The target was ribonuclease Z.

Target sequence: MKIDQNSKYTLLYADEENIKVFLEKLNNELDNLEKENIIVTFSDNFKRKKEDFLLFLDIAAHKKELGTSFVLVYKDIDADDYPEDFNIVPTLTEAEDILDMEAMERELGF

Starting nanobody, numbered sequentially: QWQLVESGGGLVQAGGSLRLSCTASGFSVSSGLMGWYRQTAGNEREWVAFISKAGFTAYADSVKGRFTISRDNAKNTVYLQMNSLKPEDTAVYYCATYIFISTGLYDYWGQGTPVTVSS

Here is the predicted structure of the unmutated complex.
Amino acid sequence: MKIDQNSKYTLLYADEENIKVFLEKLNNELDNLEKENIIVTFSDNFKRKKEDFLLFLDIAAHKKELGTSFVLVYKDIDADDYPEDFNIVPTLTEAEDILDMEAMERELGF
Amino acid sequence: QWQLVESGGGLVQAGGSLRLSCTASGFSVSSGLMGWYRQTAGNEREWVAFISKAGFTAYADSVKGRFTISRDNAKNTVYLQMNSLKPEDTAVYYCATYIFISTGLYDYWGQGTPVTVSS
Repeated sequence: MKIDQNSKYTLLYADEENIKVFLEKLNNELDNLEKENIIVTFSDNFKRKKEDFLLFLDIAAHKKELGTSFVLVYKDIDADDYPEDFNIVPTLTEAEDILDMEAMERELGF
Repeated sequence: QWQLVESGGGLVQAGGSLRLSCTASGFSVSSGLMGWYRQTAGNEREWVAFISKAGFTAYADSVKGRFTISRDNAKNTVYLQMNSLKPEDTAVYYCATYIFISTGLYDYWGQGTPVTVSS
């Protein structure tokens, strides 16, 4: 797992053998990232199953309760496989747009 | 001590139905993602269904429309209603949970309940 922080978010690059190894490392960092917006990206050769991203649902919900954003970036996604409020998008640009939109919604009270 | 116990497995004819139960002790079934997996001899465990903390449900393509996952918090139990069963549904069925805490990701599994679907 590679970590790159900027003023708006922490970018995580998942390059582990599989999703469970990545999730273990992410969970170990969650206390340090409590107030951070998080964007997760994946290596091109990252092994995954369709159901693997569902393992993020509880982390994403927890980050939302903390008033932060959590977004996955993955190229080949059927959005109908996930809840409407689970942020998974095909590009980093779209993930950054989600962060901006959610920050505005929090300021306006939506 | 945290524990998951599956029940409700057995022998059923093709086209029949079974309801599997998974009762938790030591933690609440509403604390995290709950799921069902199945395993046939010589193969890896195959995901069947998830129910999230918020109640979102998801299914493997092979069972979608035939299986329903549900949760009863008062009984601390997760169910798998299996309808229109096929011989290829024959497997040992496992209940599992994934719980994220500050000291790690914890996955707990039951011992499994065998299901045999005869043609």

All structures and binding outcomes described here came from computation, not from experiment.

## Candidate 1: L105I

The L105I variant was predicted to engage the target about as strongly as the starting design. In CDR3, Leu105 lay against target Glu24, while isoleucine also reached Leu23 and Asn27. The broader contact brought no clear benefit, and leucine stayed.

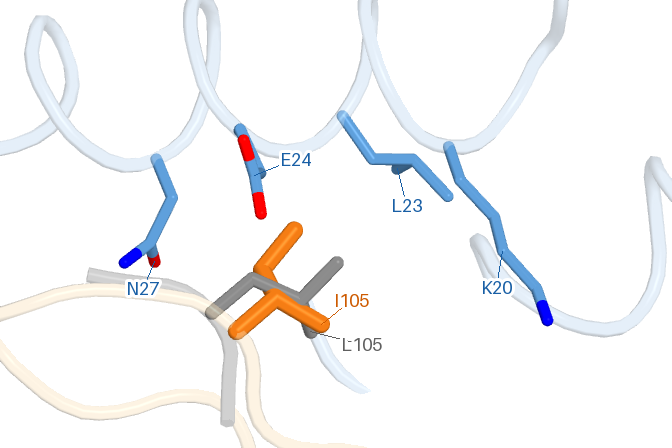
L105I, with the old side chain gray, the new one orange, and target Lys20, Leu23, Glu24 and Asn27 blue. These views use one predicted model apiece and draw its polar contacts as dashes; the text goes by what most predictions agree on, which may be fewer bonds.

## Candidate 2: S102T/G104K

S102T/G104K made predicted binding stronger, and both CDR3 changes were carried forward. Thr102 grazed target His62, where serine had lacked a steady partner. Lys104 gave up glycine's backbone hydrogen bond to target Asn27, but the binder's Leu105 formed one, and its Phe100 moved from target Leu23 and Asn27 to Leu30 and His62. The gain may have come from this reseating of the loop.

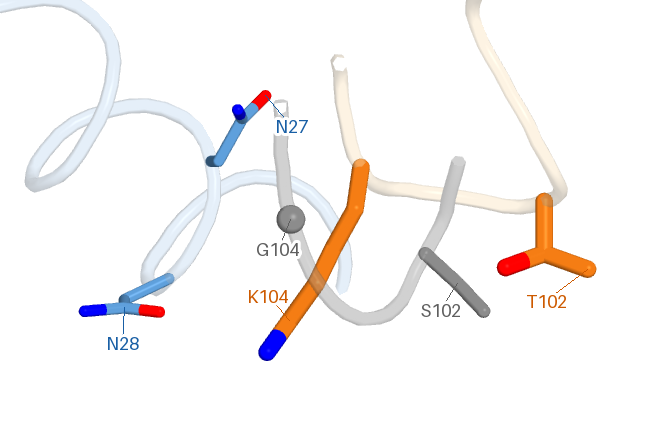
S102T/G104K near target Asn27 and Asn28, with the old binder laid onto the new pose.

## Candidate 3: K53T/F100Y

K53T/F100Y was expected to roughly match the best design so far. In CDR2, Thr53 hydrogen-bonded to target Asp58, which lysine had only brushed. Tyr100 kept target Ile59 but exchanged Leu30 and His62 for Asn27 and Asp58. These more polar contacts offered no net advantage, and neither change was kept.

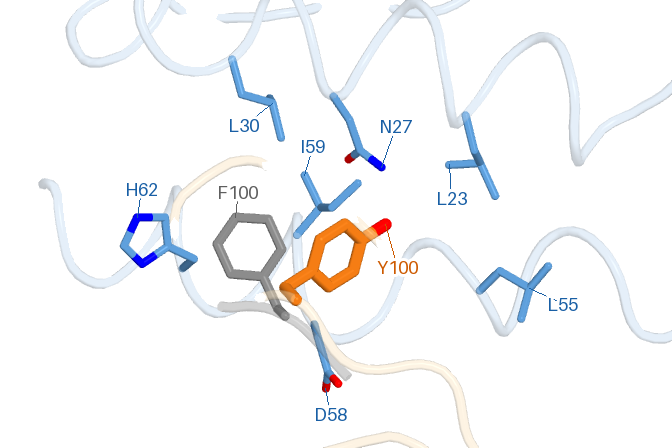
F100Y among target Asn27, Leu30, Asp58, Ile59 and His62.

## Candidate 4: T103K/L105R

On this prediction, T103K/L105R left binding about the same. In CDR3, Thr103 had rested on target Asp31, whereas lysine formed a salt bridge with Glu34. Arg105 preserved the backbone hydrogen bond to target Asn27. The new charge pair may have done little more than replace interactions with water, and the changes were dropped.

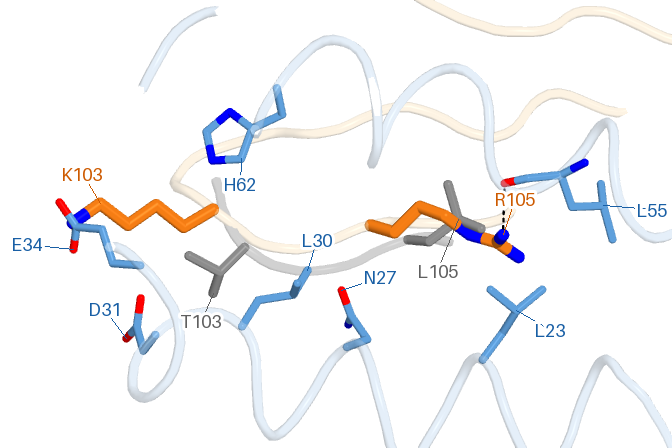
T103K/L105R beside target Asn27, Asp31 and Glu34.

## Candidate 5: G32P/L105A

The G32P/L105A variant was predicted to bind far less strongly than the best design so far. Position 32 in CDR1 only skimmed target Asp58 before and after, while Ala105 lost the backbone hydrogen bond to target Asn27. Proline's rigidity or the missing leucine bulk could have unsettled the loops.

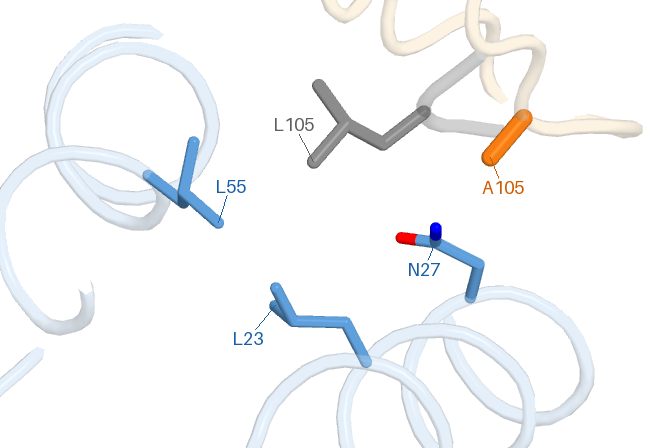
L105A beside target Leu23, Asn27 and Leu55.

## Candidate 6: F56Y

F56Y made little difference to modelled binding and was not kept. In CDR2, Phe56 had covered target Asp81, Tyr82 and Pro83. Tyrosine retained Pro83 and hydrogen-bonded to target Asp85. The pose shifted, however, and binder Phe100 left target Leu30, Ile59 and His62, so gains and losses may have cancelled.

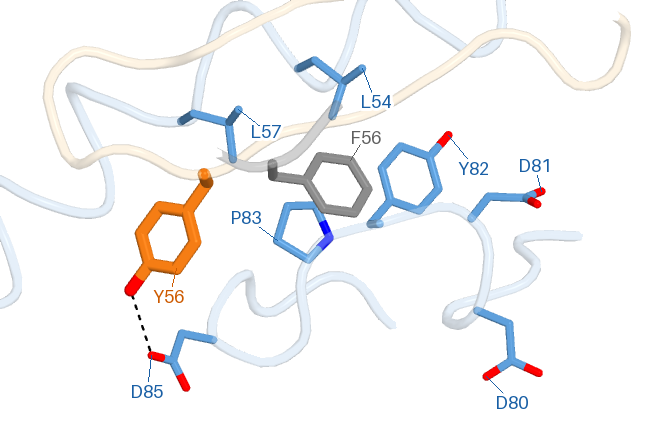
F56Y near target Asp81, Tyr82, Pro83 and Asp85.

## Candidate 7: S52M/F56I

Against S52M/F56I, the best design so far remained much the better predicted binder. In CDR2, Ser52 had sat just within reach of target Leu57, and Phe56 against Asp81, Tyr82 and Pro83. The variant could not be placed reliably, so its contacts offered no explanation.

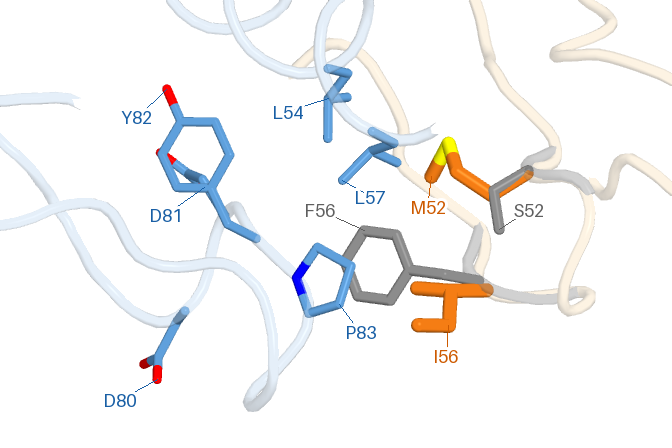
S52M/F56I laid onto the earlier design's pose, near target Leu57, Asp81, Tyr82 and Pro83.

## Candidate 8: F100A

By this prediction, F100A weakened binding. The CDR3 ring had spanned target Leu30, Ile59 and His62, but alanine reached only Ile59. Binder Leu105 also lost its backbone hydrogen bond to target Asn27, suggesting that the ring both covered a largely hydrophobic patch and braced the loop.

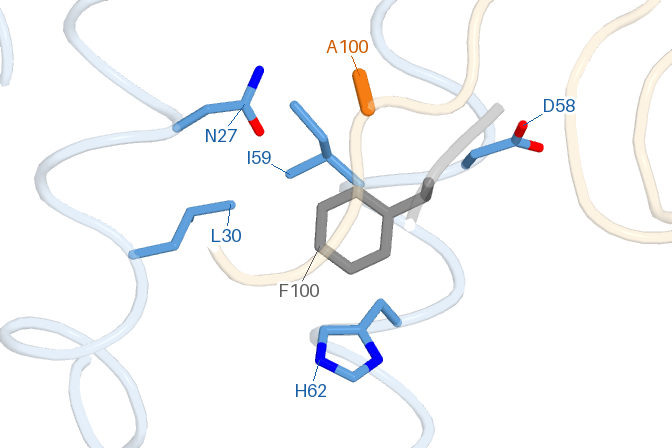
F100A facing target Leu30, Ile59 and His62.

## Candidate 9: D107E

The D107E variant engaged the target more strongly in the model than the best design so far, and replaced it. Asp107 in CDR3 had no consistent contact, whereas glutamate, one methylene longer, formed a salt bridge with target Lys20. Binder Tyr98 also gained a hydrogen bond to Lys20, and framework Glu44 paired with target Lys49. With the charge unchanged, reach was the likely advantage.

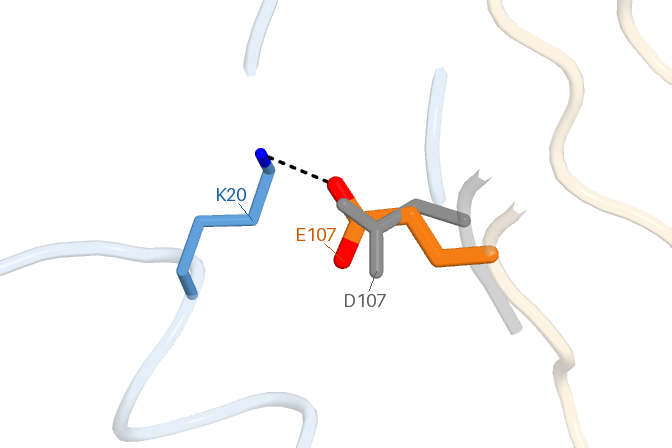
D107E beside target Lys20.

## Candidate 10: Y98A/F100L

Y98A/F100L made computed binding far weaker. Tyr98 in CDR3 had hydrogen-bonded to target Lys20 and leaned on Leu55, while alanine merely grazed Asp58. Leu100 met target Asp58 and Ile59 but missed Leu30 and His62. The loss of either aromatic ring could have contributed.

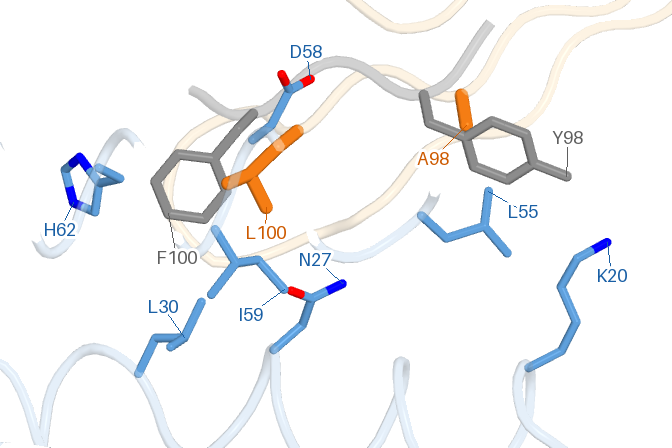
Y98A/F100L among target Lys20, Leu30, Leu55, Asp58, Ile59 and His62.

## Candidate 11: K104L/L105I

K104L/L105I was expected to fall short of the best design so far. Lys104 had hydrogen-bonded to the backbone of target Asn27, and leucine bonded to that residue through its own backbone instead. Ile105 touched target Leu23 and Asn27 but lost its backbone hydrogen bond. Binder links to target Lys49 and Lys50 also disappeared, so the cost may have extended beyond CDR3.

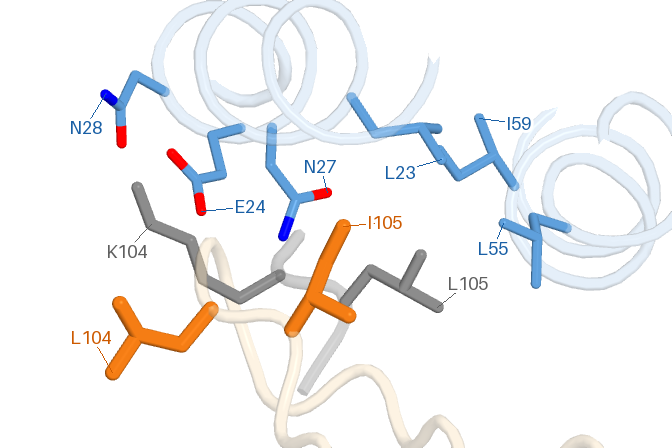
K104L/L105I near target Leu23, Glu24, Asn27 and Asn28.

## Candidate 12: L33V/E107D

On this prediction, L33V/E107D weakened binding sharply. In CDR1, the shorter Val33 contacted target Asp58 instead of Leu55, which binder Phe50 also left. Asp107 lost the salt bridge to target Lys20. Both shortened side chains plausibly contributed.

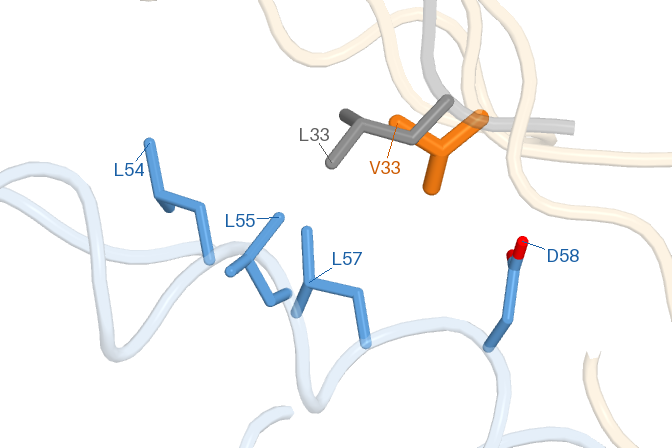
L33V beside target Leu54, Leu55, Leu57 and Asp58.

## Candidate 13: F100N/L105G

The F100N/L105G variant was predicted to hold the target far less strongly than the best design so far. Asn100 traded the ring's contacts with target Leu30, Ile59 and His62 for a hydrogen bond to the Leu55 backbone. Gly105 lost the bond to target Asn27. The new polar link was probably poor compensation for so much hydrophobic bulk.

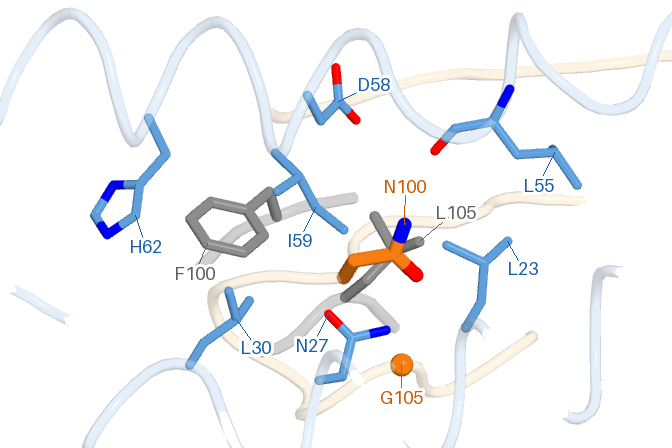
F100N/L105G among target Asn27, Leu30, Leu55, Ile59 and His62.

## Candidate 14: S52F/T103Y

S52F/T103Y made predicted binding much weaker. Phe52 pressed against target Leu54 and Leu57, where serine had made little contact, and Tyr103 kept target Asp31 while swapping Leu30 for His62. Binder Leu33 lost target Leu55, and binder Phe56 lost Asp81, suggesting that the added bulk displaced useful contacts.

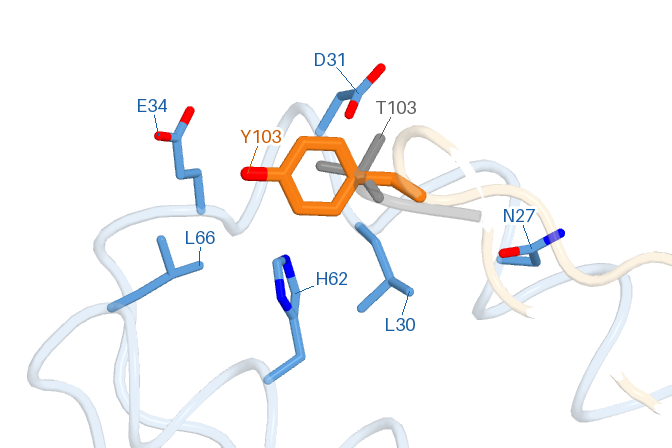
T103Y near target Leu30, Asp31 and His62.

## Candidate 15: K104G

K104G was expected to bind about as well as the best design so far. Glycine gave up lysine's hydrogen bond to the backbone of target Asn27 and only brushed Asn27 and Leu30. The lysine side chain therefore seemed dispensable, although the change was not adopted.

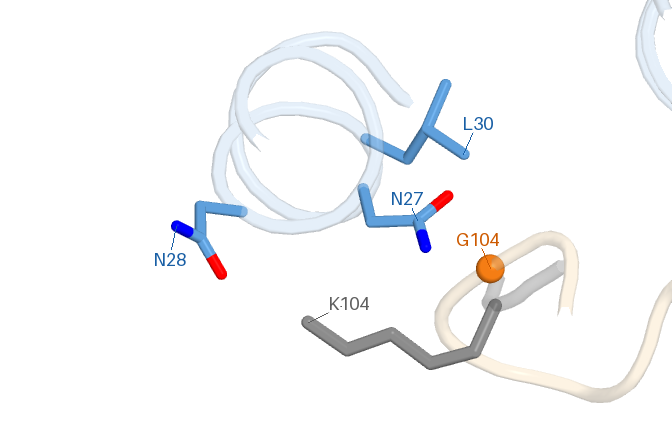
K104G beside target Asn27, Asn28 and Leu30.

## Candidate 16: T102S/K104D

In the model, T102S/K104D greatly weakened binding. The backbone hydrogen bond at position 102 switched from target His62 to Asn27, Asp104 scarcely reached Asn27, and binder Phe100 lost target Leu30 and His62. Removing threonine's methyl group may have reshaped the loop, or aspartate may have suited this acidic target surface poorly.

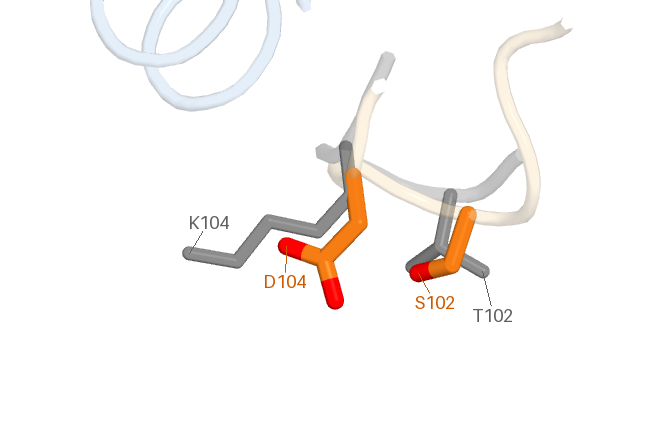
T102S/K104D, with the old binder laid onto the new pose and no target residue close enough to draw.

## Candidate 17: F56Q/K104G

The F56Q/K104G variant was predicted to engage the target more strongly than the best design so far, and was adopted. Gln56 left target Asp81 and Tyr82, kept Pro83 and hydrogen-bonded to Asp85, while the Gly104 backbone bonded to target Asn27. The pose shifted, bringing binder Trp47 onto target Leu54 and binder Ser52 onto Leu57.

K104G alone had been neutral, which pointed to glutamine, at least alongside Gly104. Tyr56 had also reached Asp85 without a gain, so that hydrogen bond was probably not the whole explanation.

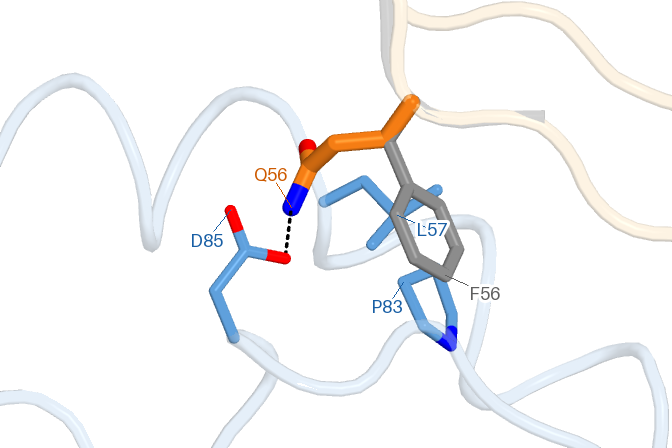
F56Q near target Leu57, Pro83 and Asp85, with the old binder laid onto the new pose.

## Candidate 18: G32Y/E107D

G32Y/E107D made computed binding weaker. Tyr32, like glycine, only skimmed target Asp58, and here Asp107 kept the salt bridge to target Lys20. The cost may have been indirect, since binder Phe100 lost target Ile59 and binder Ile101 lost its backbone hydrogen bond to Asn27.

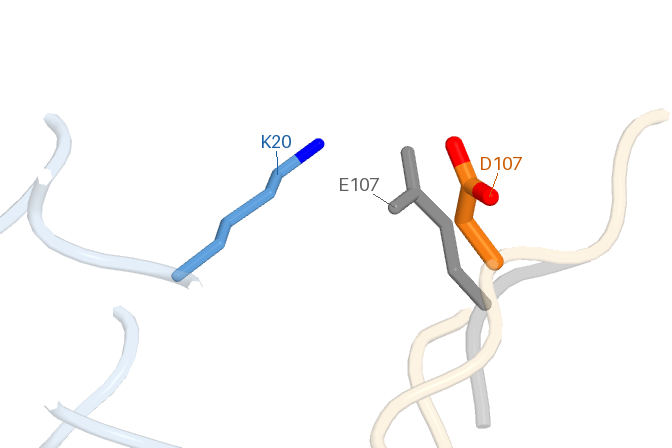
E107D beside target Lys20.

## What the predictions favored

The best design overall was candidate 17: QWQLVESGGGLVQAGGSLRLSCTASGFSVSSGLMGWYRQTAGNEREWVAFISKAGQTAYADSVKGRFTISRDNAKNTVYLQMNSLKPEDTAVYYCATYIFITTGLYEYWGQGTPVTVSS

It differed from the start by F56Q/S102T/D107E and was predicted to bind far better, with a confidently modelled interface.

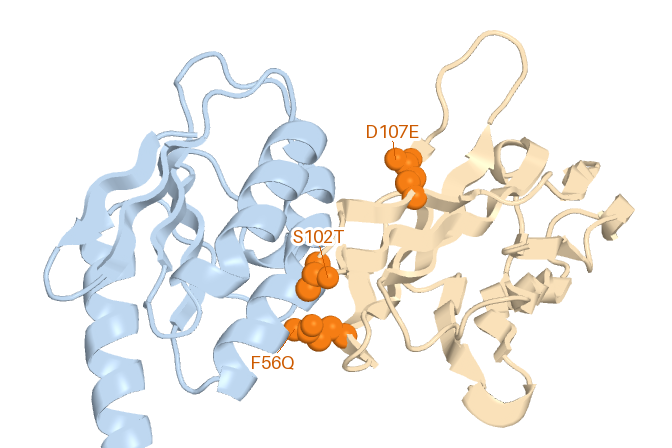
The final complex, with the target pale blue, the binder pale orange and side chains differing from the start as orange spheres.

The predictions favored hydrophobic cover for target Leu54 and Leu55, supplied by binder Leu33, Trp47, Phe50 and Tyr98, and an aromatic ring at binder position 100 against target Ile59. Around that core, they favored a long acidic side chain at 107 for target Lys20, glutamine at 56 for Pro83 and Asp85, and CDR3 backbone hydrogen bonds to Asn27. Framework Glu44, Asp61 and Lys64 added salt bridges to target Lys49, Lys50 and Asp81, respectively. Binder Thr102 was retained but never tested alone.

The clearest thing to avoid was stripping the ring from binder position 100. Paired changes also argued, less directly, against shrinking Leu33, Tyr98, Leu105 or Glu107, enlarging Gly32 or Ser52, and placing an acidic residue at 104.